# Substitutions in a minibinder against the flagellar protein FliT

The target is FliT from Thalassomonas, possibly just one domain of it: MDKNKLVLSMRKNITLLTKAMVVAANDFQINRVAELDQKVTQLLSQLIDKPELRNALKTELDALYQSHQRLLQDCRLGRDAIRESLKYLQKNKEGLLAYQEMDEQ

The starting design is an 84-residue minibinder: MLEILKAAGNEDSKEAFKAIFKFLKKKGKKKEAIKVATKFLRRLAKILIRQARIRYGPDSSIVKEREELLEEFEEFEEELEEEE

Predicted complex (target, then binder):
Amino acid sequence: MDKNKLVLSMRKNITLLTKAMVVAANDFQINRVAELDQKVTQLLSQLIDKPELRNALKTELDALYQSHQRLLQDCRLGRDAIRESLKYLQKNKEGLLAYQEMDEQ
Amino acid sequence: MLEILKAAGNEDSKEAFKAIFKFLKKKGKKKEAIKVATKFLRRLAKILIRQARIRYGPDSSIVKEREELLEEFEEFEEELEEEE
């Protein structure tokens, strides 16, 4: 097997998958993200027992990792925004119910 | 949408909330839009945690910390169901 050709092909694939996953997540295309995740998993499984390939692809693997960290941070921001939205909905519901009770008195 | 959240990154979570809320309001129903966003973020978090398990091992503190985030989304979905 031509090791240099394998490394170049995997480098290209990791880079393409990284970019496609971020784009799909930014467009809220969750089924596409899941499809890309399966391809990432297949690629990573080829590297589990091959430390020389992991080292040769370190830059690309680090970039993939950092894209996952960025998306995770976006999930945390989304969690905070949803929590605030739920608090706001509860306040509006309580205010409406209090008004209705006063009006019935 | 994530680009809007990143552009608001000069501020705290309140600016991210405004961007997500603006997006959700376009869907025409506040509660239903929150349900859609929560479901999307729960599924995205699951994917990212799955990848973290591969990279760091399932018992790492990094994975455990991220699984707490997933639990919060699951709690939000349950809360939204009870409000029906």

The site is almost entirely helical. The binder's helix 3 lies against target residues from Ala25 to Thr41 and from Tyr65 to Leu89, while its helix 4 follows the stretch from Gln69 to Leu86. Its first two helices add contacts near the target's Asn26 and Ala81.

Every structure and outcome here is a prediction, with no experimental affinity data behind it. Each variant is built on the working design, the best so far, and compared with it. Substituted residues always belong to the binder, and the residues they touch belong to FliT.

## 1. p.Ala45Met/p.Leu48Ile/p.Tyr56Arg

We begin with three substitutions in helix 3. Ala45 grazes the target's Cys75, Leu48 sits against His68, Leu71 and Leu72, and Tyr56 has no lasting contact.

Predicted affinity falls sharply, and no reliable complex emerges. Methionine may crowd Cys75, or isoleucine's branch near the backbone may fit poorly where leucine sat, but we cannot separate the three effects.

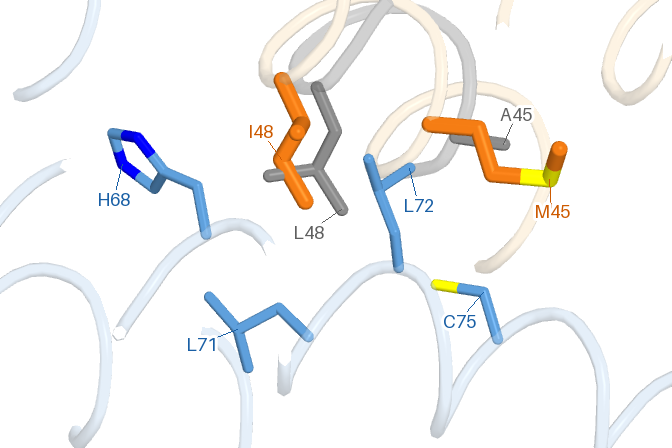
Binder p.Leu48Ile and p.Ala45Met beside His68, Leu71, Leu72 and Cys75, with old side chains gray, new ones orange and target residues blue. Only one of the repeated predictions is pictured each time, with dashes for its possible hydrogen bonds; some don't hold up in repeat predictions, and the text doesn't count them.

## 2. p.Glu3Pro/p.Phe17Ile/p.Phe40Met

Here two aromatic rings go, and proline enters helix 1. Phe17 touches the target's Ala81, Glu84 and Ser85, and Phe40 covers Ala25, Phe28 and Ile30. Glu3 makes no regular contact.

The variant scores far below the working design. The binder shifts, Ile17 no longer holds onto FliT, and Met40 keeps only Phe28 and Ile30. Lost ring packing is a plausible cause, though proline could also disturb its helix.

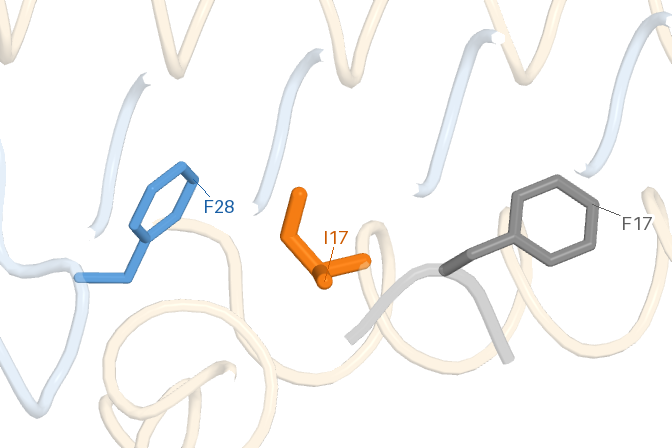
p.Phe17Ile with the target's Phe28, the old binder overlaid on the new pose.

## 3. p.Ile20Val

Ile20, in helix 2, rests on the target's Ala81, and valine shortens it by one carbon.

By the model, this variant is much less likely to bind, and its position on FliT is uncertain. One small contact hardly explains that; perhaps Ile20 also supports the binder's own core.

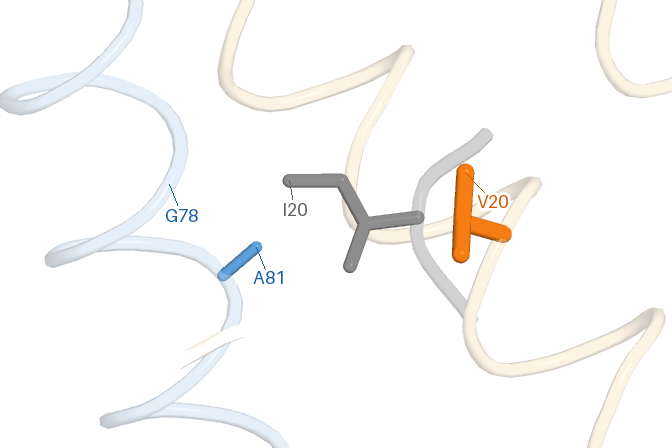
p.Ile20Val near the target's Gly78 and Ala81, overlaid on the earlier pose.

## 4. p.Leu80Lys

Now lysine replaces Leu80, which meets the target's Leu86 from helix 4.

Predicted affinity drops steeply. Lys80 finds no steady partner, and new contacts elsewhere, including a hydrogen bond from binder Ser13 to target Asp74, do not compensate. A charged, flexible side chain is probably a poor cover for Leu86.

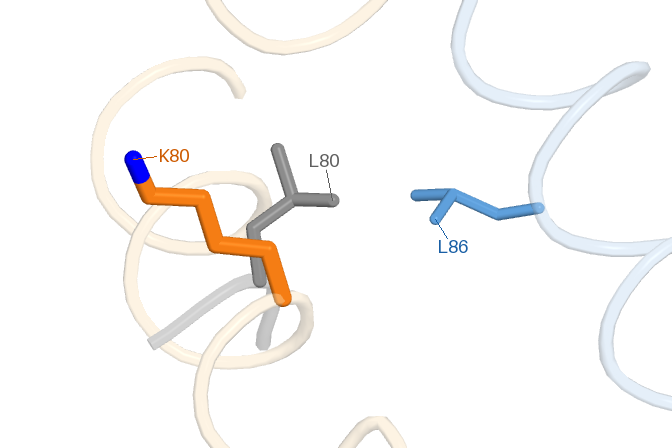
p.Leu80Lys beside the target's Leu86.

## 5. p.Glu3Ser/p.Leu48Asp/p.Arg55Ile

Leu48 occupies the target patch of His68, Leu71 and Leu72, and Arg55 lies against Tyr65. Glu3 is away from the contacts.

This combination scores far lower and yields no dependable pose. Aspartate is the natural suspect, since burying a carboxylate against leucines costs it its water, although it is not tested alone.

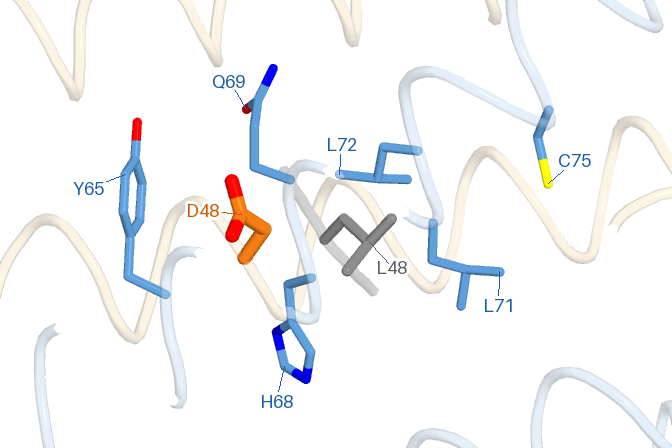
p.Leu48Asp among the target's Tyr65, His68, Gln69, Leu71, Leu72 and Cys75.

## 6. p.Ile34Val

Ile34, in helix 3, touches the target's Ser85 and Leu89. Valine keeps the branch but has less reach.

The model makes binding much less likely. Val34 meets Ile82 and Leu86 instead, the binder moves, and its Arg43 loses a hydrogen bond to target Asn31. Isoleucine's extra carbon may help set how the binder sits.

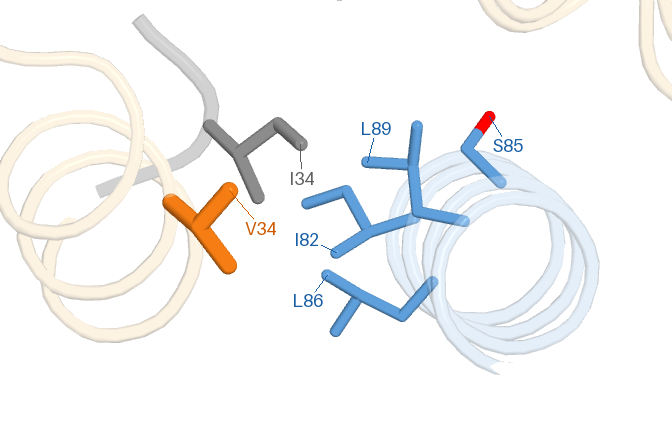
p.Ile34Val with the target's Ile82, Ser85, Leu86 and Leu89.

## 7. p.Glu79Val

Valine takes the place of Glu79, a helix 4 residue that only brushes the target's Leu86.

Predicted affinity is essentially unchanged, so we keep the working design. Val79 makes no consistent contact, which suggests that a hydrophobic group gains nothing this far toward the edge.

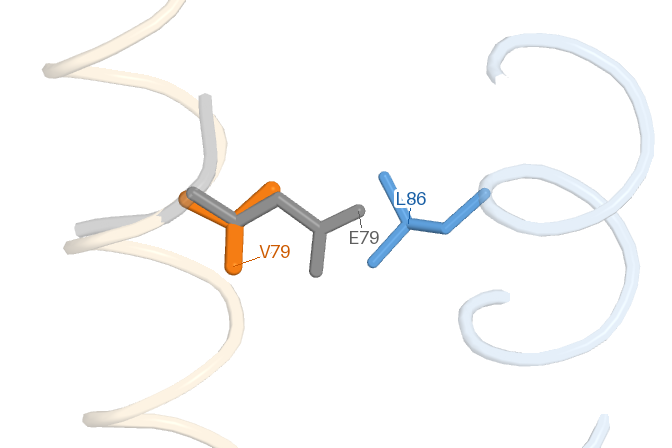
p.Glu79Val near the target's Leu86.

## 8. p.Met1Leu

The binder's first residue, Met1, leans on the target's Phe28, and here it becomes leucine.

The variant scores far below the working design, with no trustworthy placement. Methionine's flexibility may suit the ring, but this terminal contact does not readily account for so large a loss.

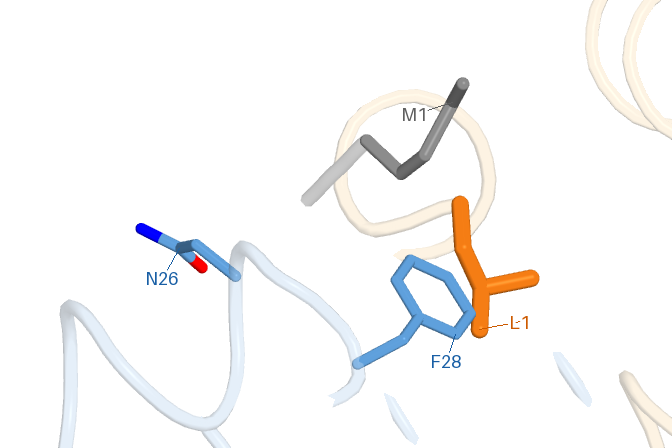
p.Met1Leu near the target's Asn26 and Phe28, overlaid on the earlier pose.

## 9. p.Leu2Gln/p.Ile34Glu/p.Phe40Tyr

Three nonpolar side chains acquire polar groups. Leu2 touches the target's Asn26, Ile34 touches Ser85 and Leu89, and Phe40 touches Ala25, Phe28 and Ile30.

Predicted affinity falls a long way, and the model cannot settle on a complex. A charge beside Leu89 or a hydroxyl in the Phe28 patch could each be costly, and the share of each is unknown.

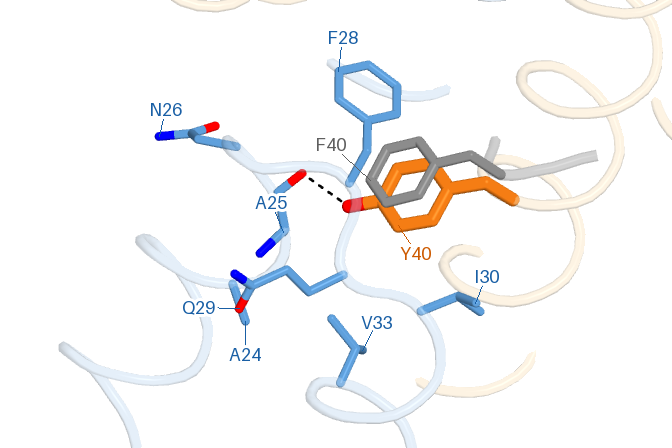
p.Phe40Tyr with nearby target residues, including Ala25, Asn26, Phe28 and Ile30.

## 10. p.Arg50Lys

Arg50, in helix 3, forms a salt bridge with the target's Asp37 and both hydrogen-bonds to and lies against Thr41. Lysine preserves the charge.

By the model, the variant is far less likely to bind, and no convincing pose remains. Arginine's broad guanidinium group can engage both partners at once, which lysine's shorter reach and single amine probably cannot match.

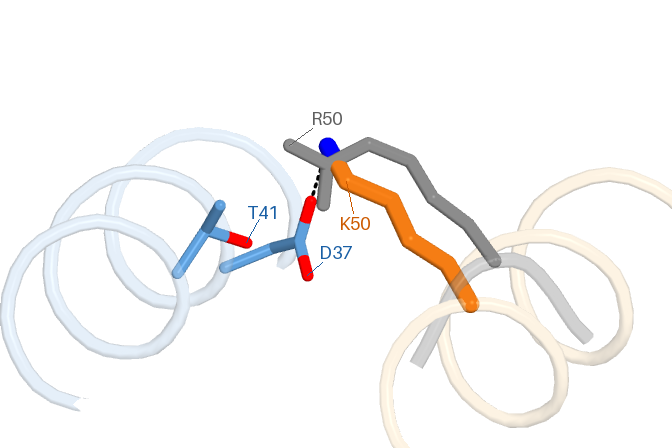
p.Arg50Lys facing the target's Asp37 and Thr41.

## 11. p.Arg66Lys

We see the same exchange in helix 4, where Arg66 hydrogen-bonds to the target's Gln69 and rests on Leu72.

It scores far below the working design. Lys66 retains both interactions, but the binder shifts, its Phe17 leaving target Ala81 and Glu84 and its Ile34 leaving Ser85. The local contacts do not explain the loss, which may come from that wider movement.

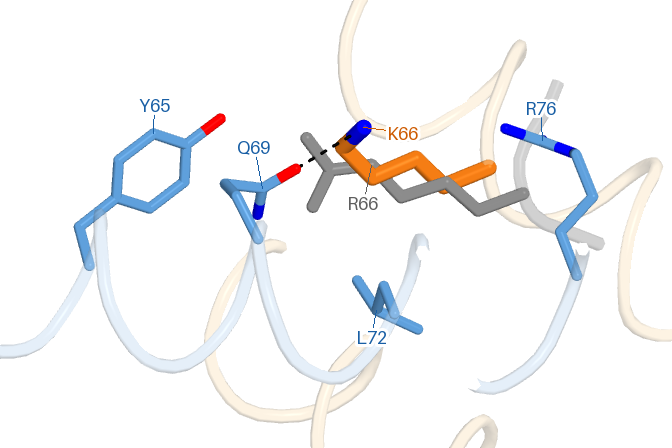
p.Arg66Lys with the target's Tyr65, Gln69, Leu72 and Arg76.

## 12. p.Leu41Arg/p.Arg55Lys/p.Phe73Val

Leu41 lies over the target's Cys75 and Gly78, Arg55 meets Tyr65, and Phe73 touches Cys75 and Arg79.

Predicted affinity plunges, leaving no reliable arrangement to inspect. Arginine brings charge to an uncharged patch while valine removes bulk next door; either could be responsible, and Lys55 may contribute.

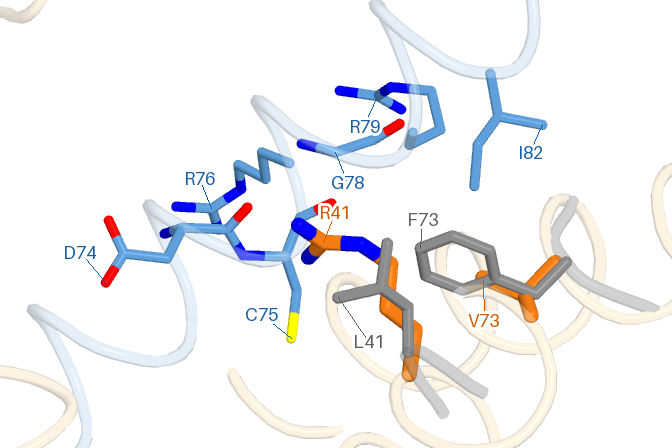
p.Leu41Arg and p.Phe73Val near the target's Cys75, Gly78, Arg79 and Ile82, overlaid on the earlier pose.

## 13. p.Leu41Phe

Leu41, over the target's Cys75 and Gly78, now becomes phenylalanine.

By the model, this variant is more likely to bind, and it becomes the working design. Phe41 keeps both contacts and reaches Asp74. Binder Lys31 also gains target Leu89, and binder Phe73 gains Ile82. Glycine has no side chain, so Gly78 probably leaves a hollow that a flat, nonpolar ring fills better than leucine.

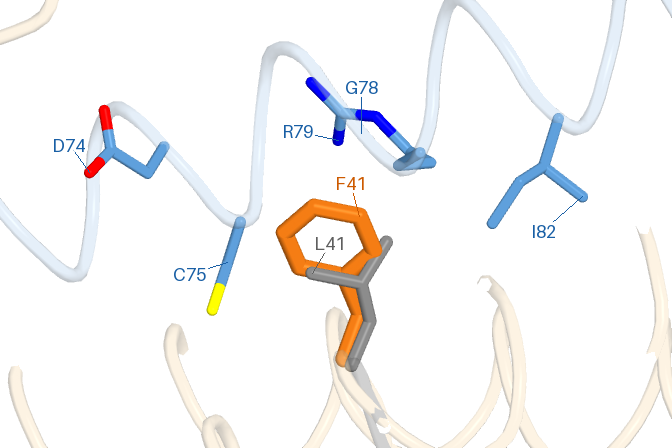
p.Leu41Phe with the target's Asp74, Cys75, Gly78, Arg79 and Ile82.

## 14. p.Lys25Arg/p.Lys31Val/p.Ala45Val

With Phe41 in place, Lys25 has no steady partner, Lys31 touches the target's Leu89, and Ala45 skims Cys75.

Predicted affinity rises, and all three substitutions are carried into the working design. Arg25 just reaches Tyr88, Val31 stays on Leu89, and Val45 now sits against Cys75. The pose adjusts, with binder Phe41 leaving target Asp74, and binder Leu69 and Phe73 leaving Cys75. Compact hydrophobic groups plausibly suit Leu89 and Cys75, but the credit belongs to the set.

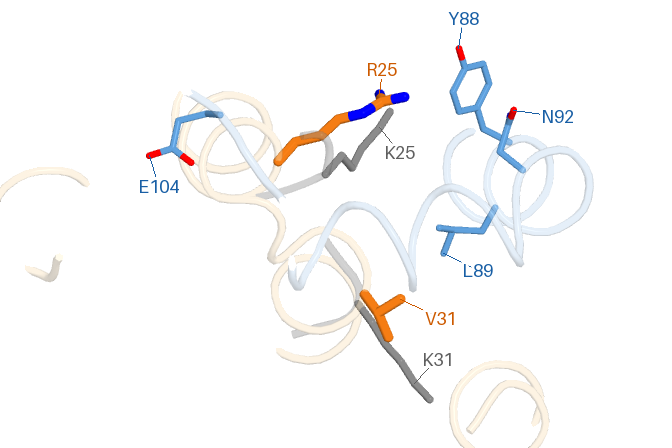
p.Lys25Arg and p.Lys31Val near the target's Tyr88, Leu89, Asn92 and Glu104.

## 15. p.Gly9Lys/p.Gln51Arg/p.Glu83Leu

Gly9 has no regular contact. Gln51 hydrogen-bonds to the target's Asp37 and Thr41 and touches His68, while Glu83 now forms a salt bridge with Lys93.

The variant scores about level with the working design and is not adopted. The pose shifts: Lys9 grazes Asp74 and Leu77, Arg51 makes a salt bridge to Asp37 while keeping Thr41 and His68, and Leu83 trades its salt bridge for packing on Leu89. Gains and losses may simply cancel.

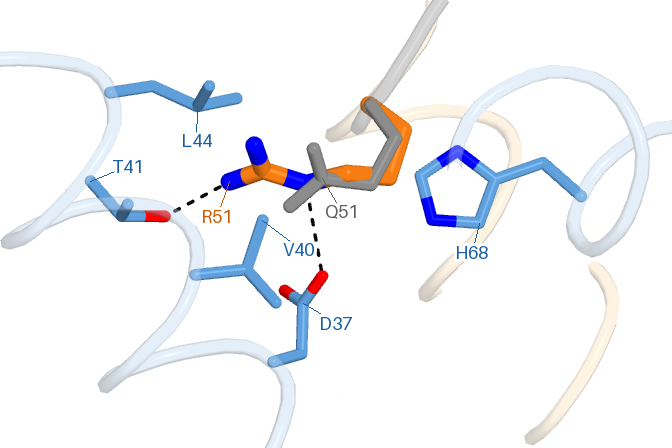
p.Gln51Arg among the target's Asp37, Val40, Thr41, Leu44 and His68.

## 16. p.Leu5Phe

Phenylalanine replaces Leu5, a helix 1 residue with no sustained contact with FliT.

Predicted affinity holds about steady, and the working design stands. Phe5 does not engage the target either, so the added bulk apparently has nothing to fill.

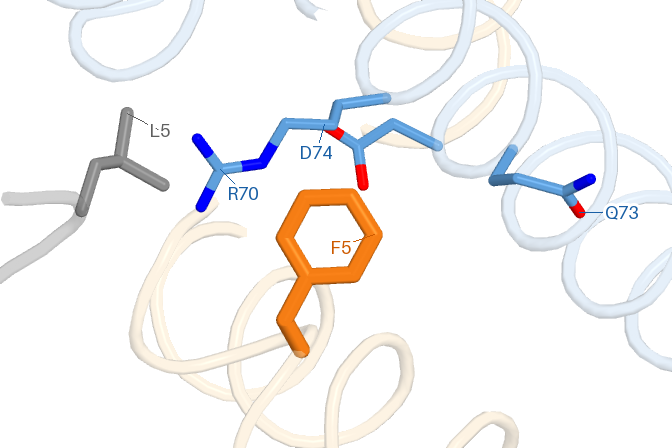
p.Leu5Phe with the target's Arg70, Gln73 and Asp74, the old binder overlaid on the new pose.

## 17. p.Arg43Ser/p.Phe73Ser/p.Glu83Asp

All three side chains get shorter. Arg43 lies on the target's Ile30 and hydrogen-bonds to Asn31, Phe73 now covers Gly78, Arg79 and Ile82, and Glu83 pairs with Lys93.

Binding becomes far less likely by the model, which finds no secure pose. The serines presumably leave gaps in separate parts of the interface, though we cannot weigh them individually.

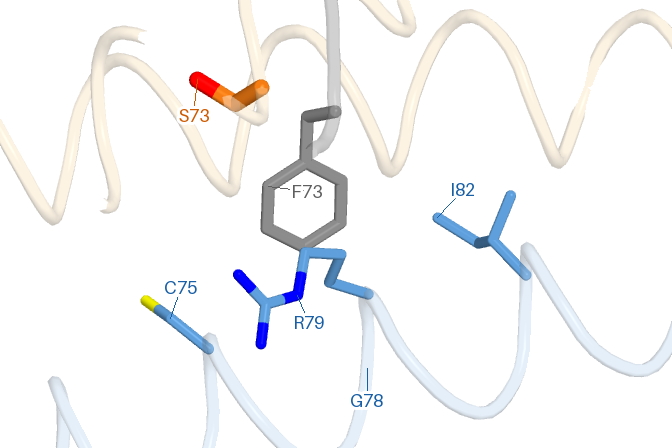
p.Phe73Ser with the target's Cys75, Gly78, Arg79 and Ile82.

## 18. p.Lys6Tyr/p.Phe40Ile/p.Leu69Glu

Lys6 makes no lasting contact, Phe40 rests on the target's Phe28 and Ile30, and Leu69 lies along Arg79.

The variant scores far lower, without a well-defined complex. Isoleucine may not replace the ring's broad surface, and glutamate, although opposite in charge to Arg79, gives up nonpolar packing. Neither explanation is tested separately.

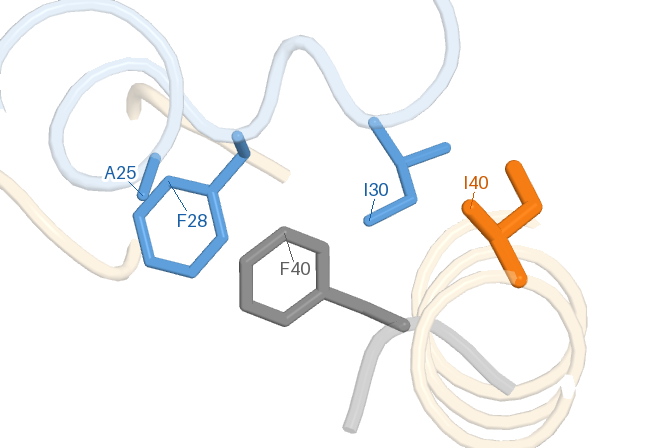
p.Phe40Ile near the target's Ala25, Phe28 and Ile30, overlaid on the earlier pose.

## 19. p.Ile54His/p.Arg55Leu/p.Glu72Leu

Ile54 touches the target's Thr41, Arg55 lies on Tyr65, and Glu72 forms salt bridges with Arg79 and Arg83.

Predicted affinity falls heavily. His54 meets Thr41 and Ser45, Leu55 moves from Tyr65 to Leu44, and Leu72 still touches Arg79 but cannot pair with its charge. The lost salt bridges are a likely cost, mixed with those of the other substitutions.

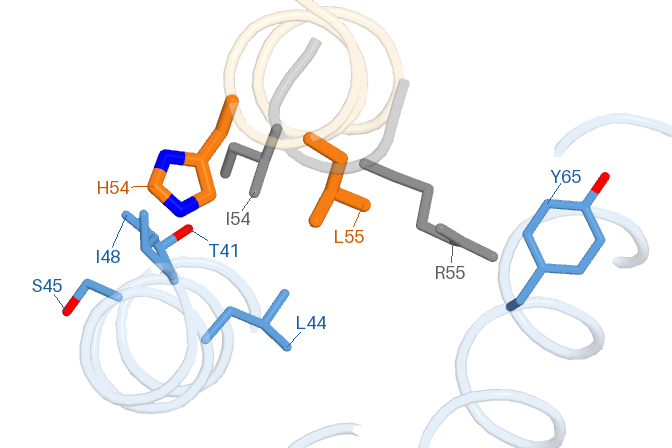
p.Ile54His and p.Arg55Leu with the target's Thr41, Leu44, Ser45, Ile48 and Tyr65.

## What FliT wants from a binder

The best design is variant 14, which carries p.Lys25Arg/p.Lys31Val/p.Leu41Phe/p.Ala45Val, scores above the start and has a confidently modelled interface.

Its sequence is: MLEILKAAGNEDSKEAFKAIFKFLRKKGKKVEAIKVATKFFRRLVKILIRQARIRYGPDSSIVKEREELLEEFEEFEEELEEEE

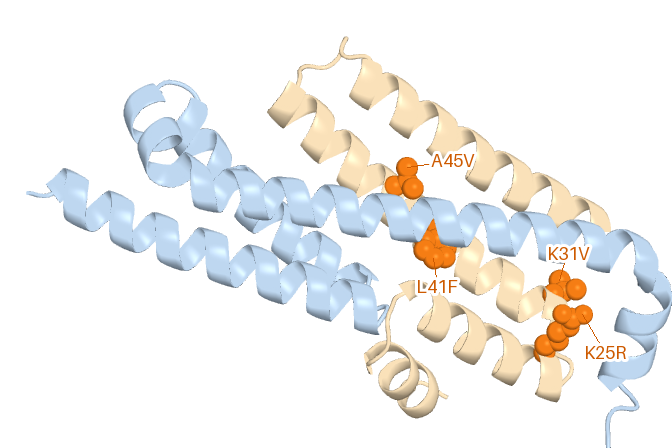
The final complex, with FliT pale blue, the binder pale orange and side chains that differ from the start as orange spheres.

The predictions favor a hydrophobic center built on the binder's helices 3 and 4. The clearest gain is an aromatic ring at binder position 41, over the target's Cys75 and Gly78. Valines at binder positions 31 and 45 suit target Leu89 and Cys75, at least together with Arg25. Single substitutions support keeping binder Ile34 against target Ser85 and Leu89, and binder Leu80 against Leu86. Combined variants argue less directly for binder Phe40 at target Phe28, Leu48 at Leu71 and Leu72, and Phe73 at Ile82. Binder Leu44, Ile47 and Phe76 also carry packing but are never varied.

Around that center, the model prefers arginine to lysine at binder position 50, facing target Asp37 and Thr41, and at position 66, near Leu72. Binder position 51 accommodates glutamine or, in one combination, arginine, and an acid at binder position 72 plausibly complements target Arg79 and Arg83.

What the predictions discourage is putting charge on nonpolar patches, trimming well-fitted side chains, and assuming that a conservative exchange is harmless, as the binder's Met1 and Ile20 show. Hydrophobic substitutions that fail to reach FliT bring no predicted benefit.